# Editing a minibinder against a DUF2190 family protein

The target, a DUF2190 family protein from Chitinophagaceae, possibly a single domain: MLNQIQSGYSLQLAAPADGVVGGQMYGVGNFIGVVVADAAEGEQFTLVIKGAFDAVKKKAGEAWSQGDALYYSADDGLTKTAGADPVLPLAGYAYADAASADVVGSILLK

The starting binder, 66 residues long: GPSISNLTASERRTLRYLRQEYTQIKMLLRRGNVEGARKELREIKAEPEAFRLFLLVMREMEKEEQ

Here is the predicted structure of the unmutated complex.
Amino acid sequence: MLNQIQSGYSLQLAAPADGVVGGQMYGVGNFIGVVVADAAEGEQFTLVIKGAFDAVKKKAGEAWSQGDALYYSADDGLTKTAGADPVLPLAGYAYADAASADVVGSILLK
Amino acid sequence: GPSISNLTASERRTLRYLRQEYTQIKMLLRRGNVEGARKELREIKAEPEAFRLFLLVMREMEKEEQ
Repeated sequence: MLNQIQSGYSLQLAAPADGVVGGQMYGVGNFIGVVVADAAEGEQFTLVIKGAFDAVKKKAGEAWSQGDALYYSADDGLTKTAGADPVLPLAGYAYADAASADVVGSILLK
Repeated sequence: GPSISNLTASERRTLRYLRQEYTQIKMLLRRGNVEGARKELREIKAEPEAFRLFLLVMREMEKEEQ
């Protein structure tokens, strides 16, 4: 297929000023995913934008039910609240229930 | 010191996340972003159960670095 770049399950990106850490979530506009491996500023890294992941940061105090829409905040992690000014980008859906006290949860990326 | 071998599955998932946070804090400090590192640590300290697990992470990560 002459105009296909790749399958669309991952992106190759340059790491930001503070770097990236493998296993953490990361967002570029509406592209939200999980970093494959650590990278320092300016180094290339892979962001996986499909699949299910556990041990991802959950906004403190929120309980999730399986299937809840989850939005990405760089500061708070994943939250059920899309917010306003700006509206947070959709990252995916809760893969399993999470208790309000849980620090992490699981997500199926959109 | 305390062992991580007795953790629940939920605590193990939290500990995997906290190892990532430890790595992030180290990268922020190496880059000179002290305020970013303080912010991340403050967030961990605000959750007492997470902070307890984070102290275990610090000990284990320091051993691996020796």

The target site combines loops (Ala17 to Gly22, Asp38, Ala39, Ala60, Asp75, Val103) with strands (Gly23, Gln24, Asp54, Ala55, Lys57, Val104). The binder meets it mainly through helix 1, with help from a loop and helix 2.

All structures and binding effects here, however plausible, are computed predictions rather than measurements. Each step edits the baseline, meaning the best design so far, and is compared with it.

## Step 1: L28A and R31Q

What follows from shortening these helix 1 side chains?

Prediction: The modelled interaction gets much weaker. Binder Ala28 hardly reaches target Asp18, where leucine packed. Gln31 rests against Asp18 but lacks arginine's salt bridges to target Asp18 and Glu41 and its backbone hydrogen bond to Ala17. Lost charge pairing and packing may both matter.

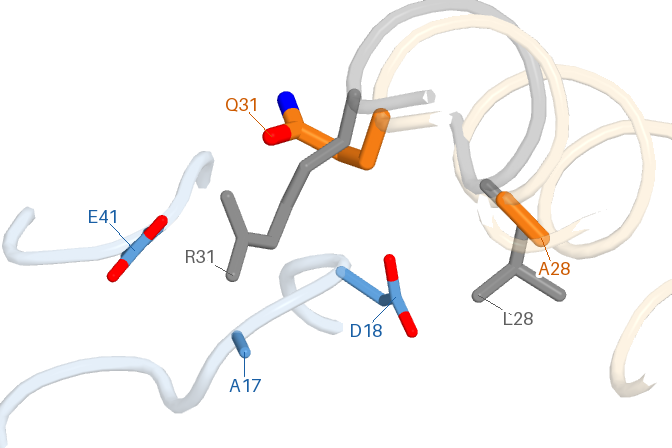
R31Q and L28A near target Ala17, Asp18 and Glu41, with old side chains gray, new ones orange and target residues blue. The close-ups each come from a single predicted structure, whose polar contacts are dashed; the text follows the consensus of the predictions, so the two can differ.

## Step 2: Q20P, T23R and E43S

How does the binder take edits across helices 1 and 2?

Prediction: They are predicted to be severely damaging, leaving no reliable binding arrangement. In the baseline, binder Gln20 and Thr23 pack against target Val21, and Glu43 pairs with target Lys57. Proline may disrupt helix 1 and serine removes a charge, but their effects cannot be separated.

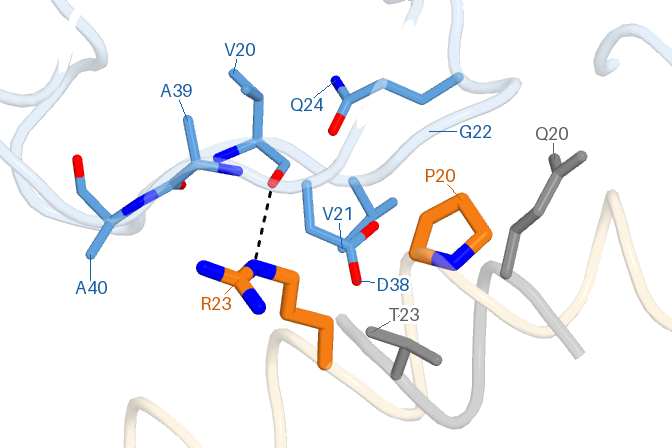
Q20P and T23R near target Val21, Gly22, Gln24 and Asp38.

## Step 3: E21K, Q24V and R31Q

What happens with a charge reversal and two shorter side chains in helix 1?

Prediction: The modelled interaction is far weaker, and the binder's placement becomes uncertain. Binder Glu21 and Gln24 had hydrogen-bonded to target Gln24, while Arg31 held the target's Asp18 loop. Losing these polar links together is a plausible cause.

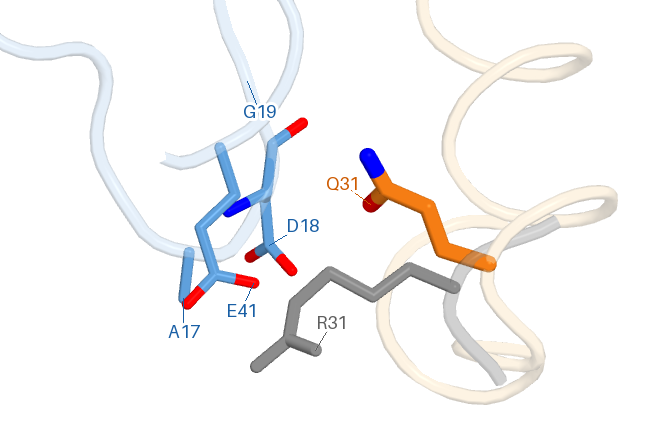
R31Q near target Ala17, Asp18 and Glu41.

## Step 4: Y17N and N33D

How do small polar replacements fare in helix 1 and the following loop?

Prediction: The pair is predicted to be highly damaging, with no dependable docking. Asparagine probably cannot fill binder Tyr17's place against target Lys57, Val103 and Val104. Binder Asp33 may also repel target Asp18, to which Asn33 hydrogen-bonded.

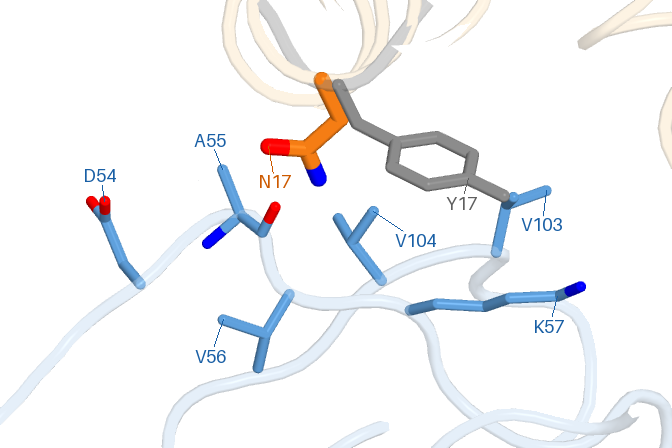
Y17N, laid onto the earlier design's pose, near target Lys57, Val103 and Val104.

## Step 5: Y17E, L28I and N33G

What do glutamate, isoleucine and glycine do at these positions?

Prediction: Modelled binding weakens sharply, and no convincing complex forms. Binder Glu17 would put a charge beside the target's valines, while Gly33 has no side chain to bond with target Asp18. The effect of Ile28, replacing a leucine that packs on Asp18, is unresolved.

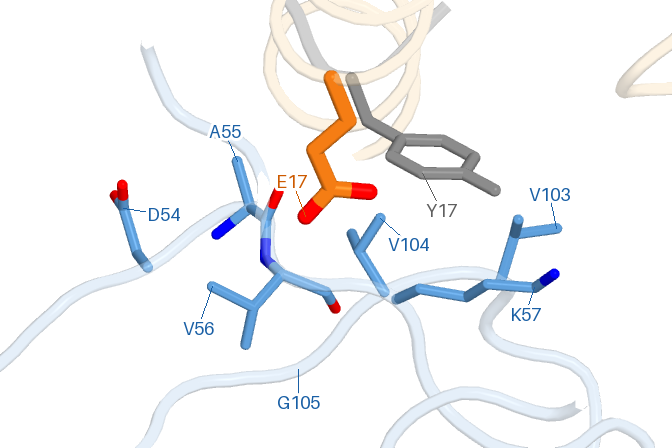
Y17E, laid onto the earlier design's pose, near target Lys57, Val103 and Val104.

## Step 6: E47H

What does histidine do in the loop after helix 2?

Prediction: It is predicted to be advantageous. Binder Glu47 only grazes target Ala60, whereas His47 packs against both Ala60 and Val103. A largely uncharged ring probably suits this nonpolar patch better than a carboxylate. E47H joins the baseline.

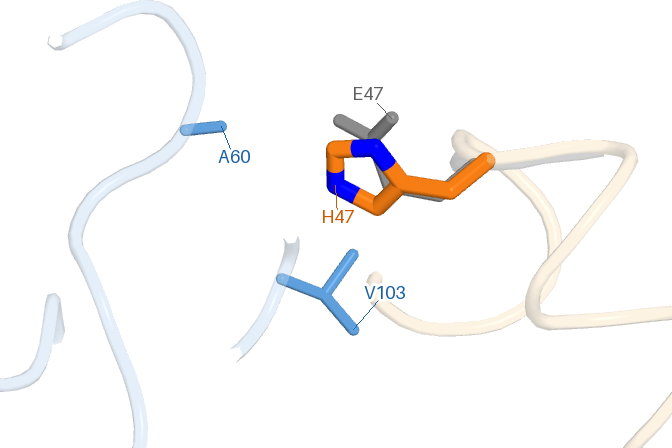
E47H near target Ala60 and Val103.

## Step 7: R31M

How does methionine compare with arginine late in helix 1?

Prediction: The modelled interaction gets weaker. Binder Met31 merely brushes target Ala17 and Glu41, giving up the backbone hydrogen bond to Ala17 and the salt bridges to Asp18 and Glu41. This isolated edit suggests that the acidic patch needs arginine's charged, hydrogen-bonding tip as well as its length.

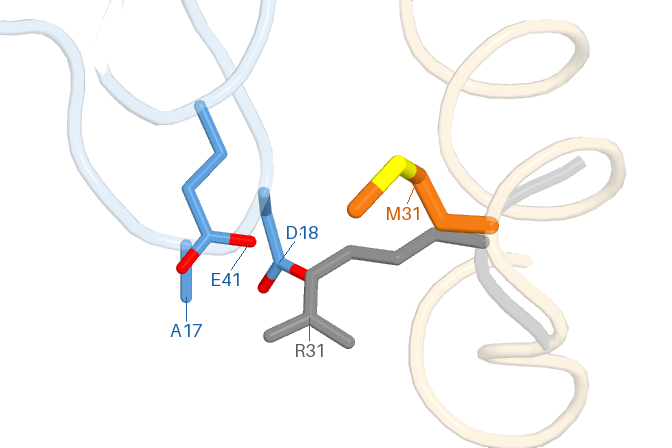
R31M near target Ala17, Asp18 and Glu41.

## Step 8: Y17F, Q20N and L28K

What comes of these edits along helix 1?

Prediction: Together they are predicted to be advantageous. Binder Phe17 keeps tyrosine's packing on target Lys57 and Val104 and adds Ala55. Asn20 trades packing on target Gly23 and Gln24 for a backbone hydrogen bond to Gly22. Lys28 packs on target Asp18, as leucine did, but brings a complementary charge. No single edit can be credited, and all three are carried forward.

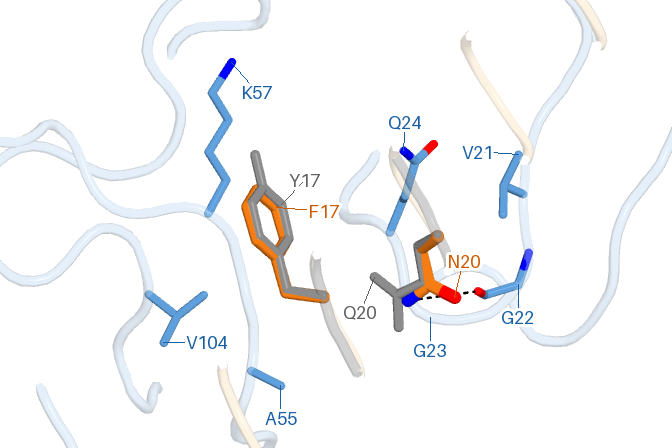
Q20N and Y17F near target Val21, Gly22, Ala55, Lys57 and Val104.

## Step 9: R13E and F17M

How do an acid and a flexible side chain fare early in helix 1?

Prediction: The modelled interaction becomes much weaker. Binder Glu13 puts a negative charge near target Asp54, where arginine packed, so repulsion is likely. Met17 still reaches target Lys57 and Val104 and touches Val103, but lacks the ring's flat face.

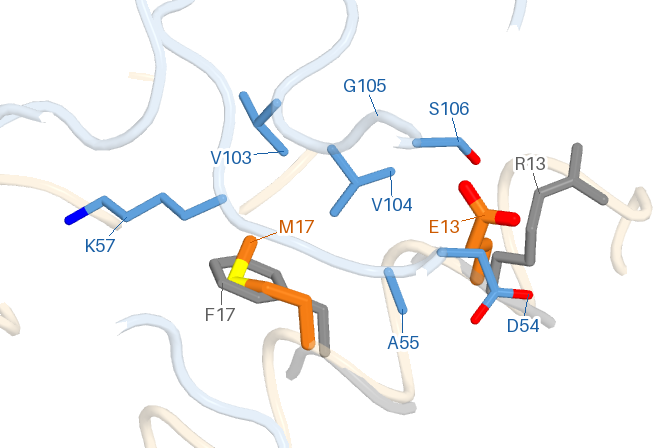
F17M and R13E near target Asp54, Ala55, Lys57 and Val104.

## Step 10: E21P

What does proline do midway along helix 1?

Prediction: It is predicted to be damaging. Binder Pro21 loses glutamate's hydrogen bond to target Gln24, and Asn20 loses its bond to target Gly22, perhaps through helix distortion. New bonds from binder Gln24 to the backbone of target Asp18 and Gly19 apparently do not compensate.

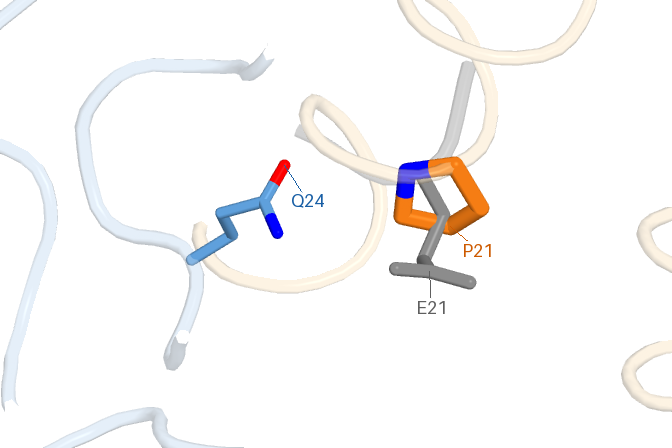
E21P near target Gln24.

## Step 11: F17L

How does leucine compare with phenylalanine here?

Prediction: Modelled binding weakens. Binder Leu17 keeps target Lys57 and Val104 but loses Ala55. Elsewhere, binder Asn20 lets go of target Gly22, and Ala50 of target Val103. The broader ring may help seat the whole binder.

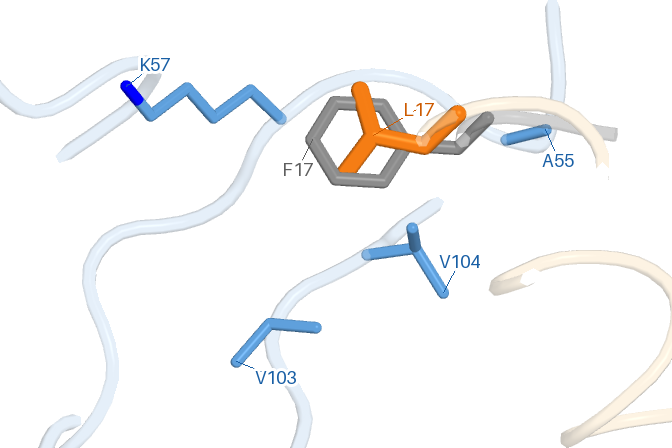
F17L near target Ala55, Lys57, Val103 and Val104.

## Step 12: L15V and Q24M

What is the effect of these nonpolar replacements in helix 1?

Prediction: The modelled interaction gets stronger. Binder Met24 gives up glutamine's hydrogen bond to target Gln24 but extends its packing from Val21 to Val20 and Gln24. Binder Asn20 also gains packing on target Gln24. Position 15 has no lasting target contact either way, so methionine is the likelier contributor, though it is not tested alone. Both edits enter the baseline.

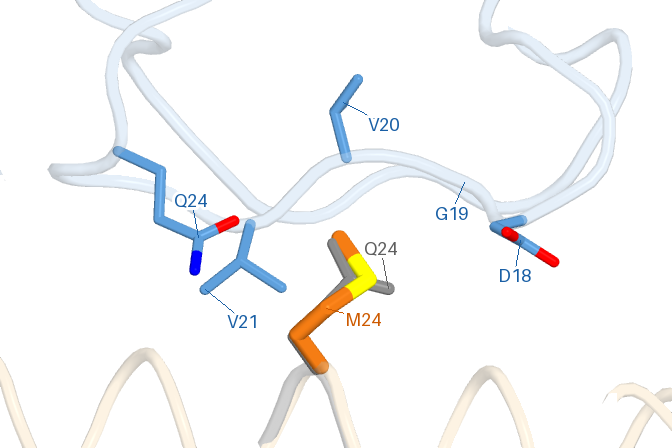
Q24M near target Val20, Val21 and Gln24.

## Step 13: K28N, R31L and N33Q

What happens when the end of helix 1 and its loop change together?

Prediction: The set is predicted to be severely damaging, and the binder finds no well-defined position. All three original residues contact target Asp18. Removing both positive charges probably undermines that hold, and Gln33 may not reproduce asparagine's hydrogen bond.

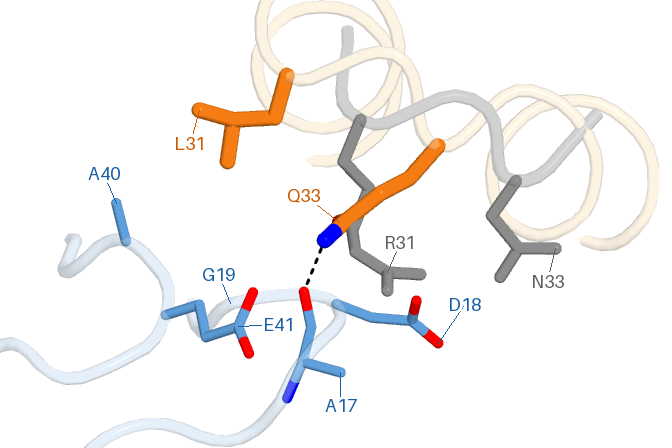
R31L and N33Q near target Ala17, Asp18 and Glu41.

## Step 14: R13G and K28Q

How does the binder respond when two basic residues in helix 1 become neutral?

Prediction: The modelled interaction gets weaker. Binder Gly13 loses arginine's packing on target Asp54 and may loosen the helix. Gln28 adds a hydrogen bond to target Asp18, but both acids lose a nearby positive charge.

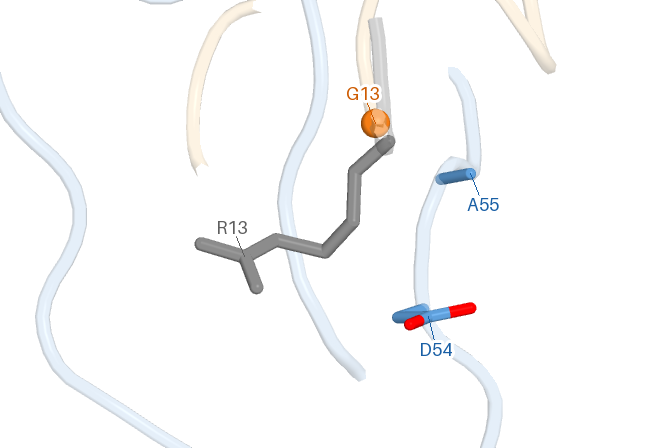
R13G near target Asp54 and Ala55.

## Step 15: F17Y, M24R and K28L

What follows from restoring two starting residues and adding an arginine?

Prediction: The combination is predicted to be damaging. Binder Tyr17 misses target Val103, which Phe17 touches in the current baseline. Arg24 keeps target Val21 but loses Val20 and Gln24, and Leu28 packs on target Asp18 without a charge. Any of these could contribute.

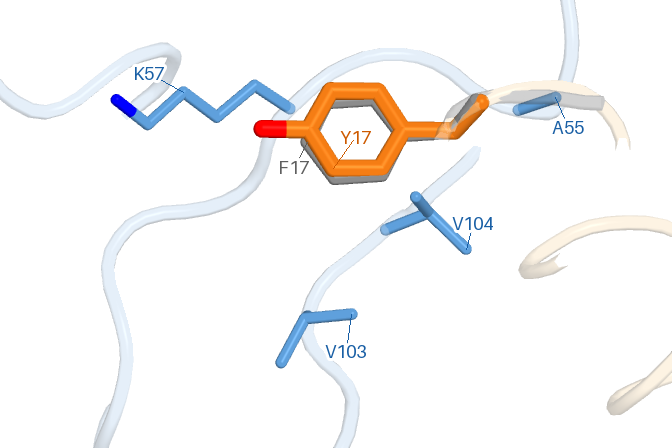
F17Y near target Lys57, Val103 and Val104.

## Step 16: R13A and K28L

How do helix-friendly nonpolar residues fare at these positions?

Prediction: The modelled interaction is weaker. Binder Ala13 packs on target Ala55 instead of Asp54, while Leu28 stays against target Asp18. Because alanine favors helices, lost charge or reach explains this step and step 14 together better than glycine's flexibility does.

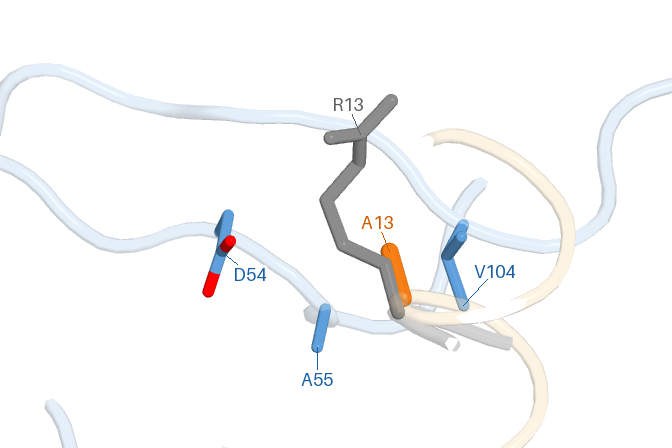
R13A near target Asp54, Ala55 and Val104.

## Step 17: K39Y

What does an aromatic ring do here in helix 2?

Prediction: It is predicted to be damaging. Binder Lys39 forms a salt bridge with target Asp75, whereas Tyr39 only skims Asp75 and Asp76. That acidic loop seems to prefer a positive partner, even though binder Lys28 gains a salt bridge to target Asp18.

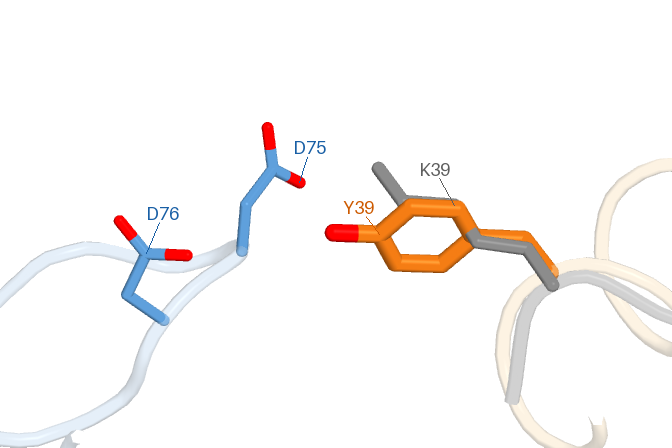
K39Y near target Asp75 and Asp76.

## Step 18: R16E, F17L and R31H

What results from replacing two arginines and the phenylalanine in helix 1?

Prediction: Modelled binding gets far weaker. Binder Glu16 loses the salt bridge to target Asp54, and His31 keeps target Ala17 but loses Asp18. Leu17 retains the ring's partners, though it is unfavorable alone in step 11. Lost charge pairing at both ends of the helix probably adds to the cost.

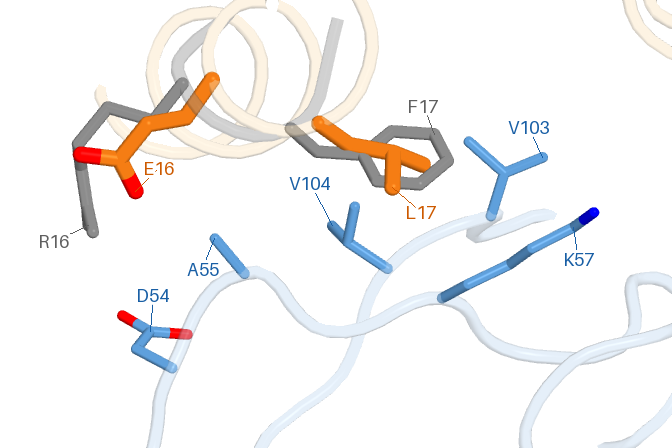
F17L and R16E near target Asp54, Ala55, Lys57 and Val104.

## Step 19: T23R

How does a long, charged side chain fare midway along helix 1?

Prediction: It is predicted to be tolerated, with essentially no change. Binder Arg23 trades threonine's packing on target Val21 for a salt bridge to Asp38 and a backbone hydrogen bond to Gly22. Binder Phe17 and Asn20 lose some packing, which may offset those gains. The baseline keeps Thr23.

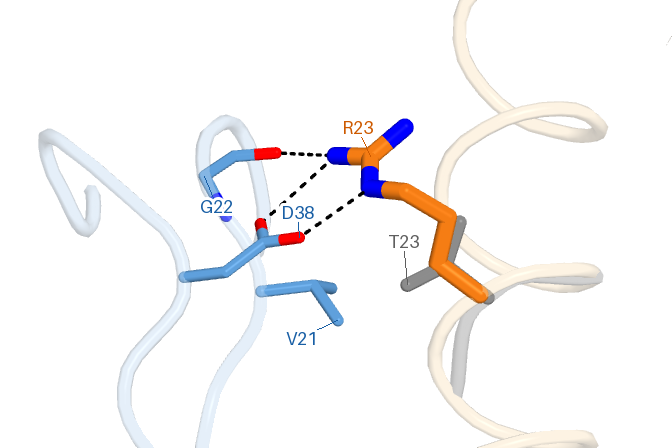
T23R near target Val21, Gly22 and Asp38.

## The best design

The step 12 design is the best overall, carrying L15V, Y17F, Q20N, Q24M, L28K and E47H. It is predicted to bind far better than the start, with a confidently modelled interface.

Its sequence: GPSISNLTASERRTVRFLRNEYTMIKMKLRRGNVEGARKELREIKAHPEAFRLFLLVMREMEKEEQ

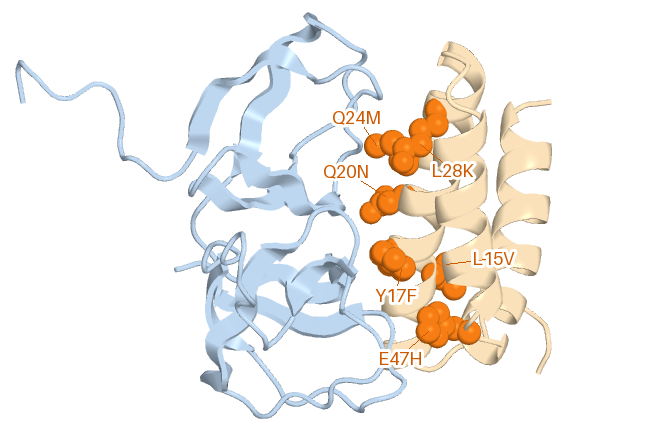
The final complex, with the target pale blue, the binder pale orange and side chains that differ from the start as orange spheres.

## What this target wants

The predictions favor positive binder residues facing the target's acids: Arg13 and Arg16 at Asp54, Lys28 and Arg31 at Asp18, and Lys39 at Asp75. Single edits support Arg31 and Lys39 most directly. The best design also keeps binder Glu21, Asn33 and Glu43 as polar partners for target Gln24, Asp18 and Lys57, respectively.

For packing, they favor an aromatic ring at binder position 17, against target Lys57, Val103 and Val104, and histidine at 47 beside Val103. With less certainty, they favor binder Met24 over target Val20 and Val21, and Asn20 bonding to the backbone of target Gly22. Binder position 23 accepts threonine or arginine.

They disfavor proline within helix 1, acids facing target Asp18 or Asp54, removal of the positive charges, and nonaromatic residues at binder position 17.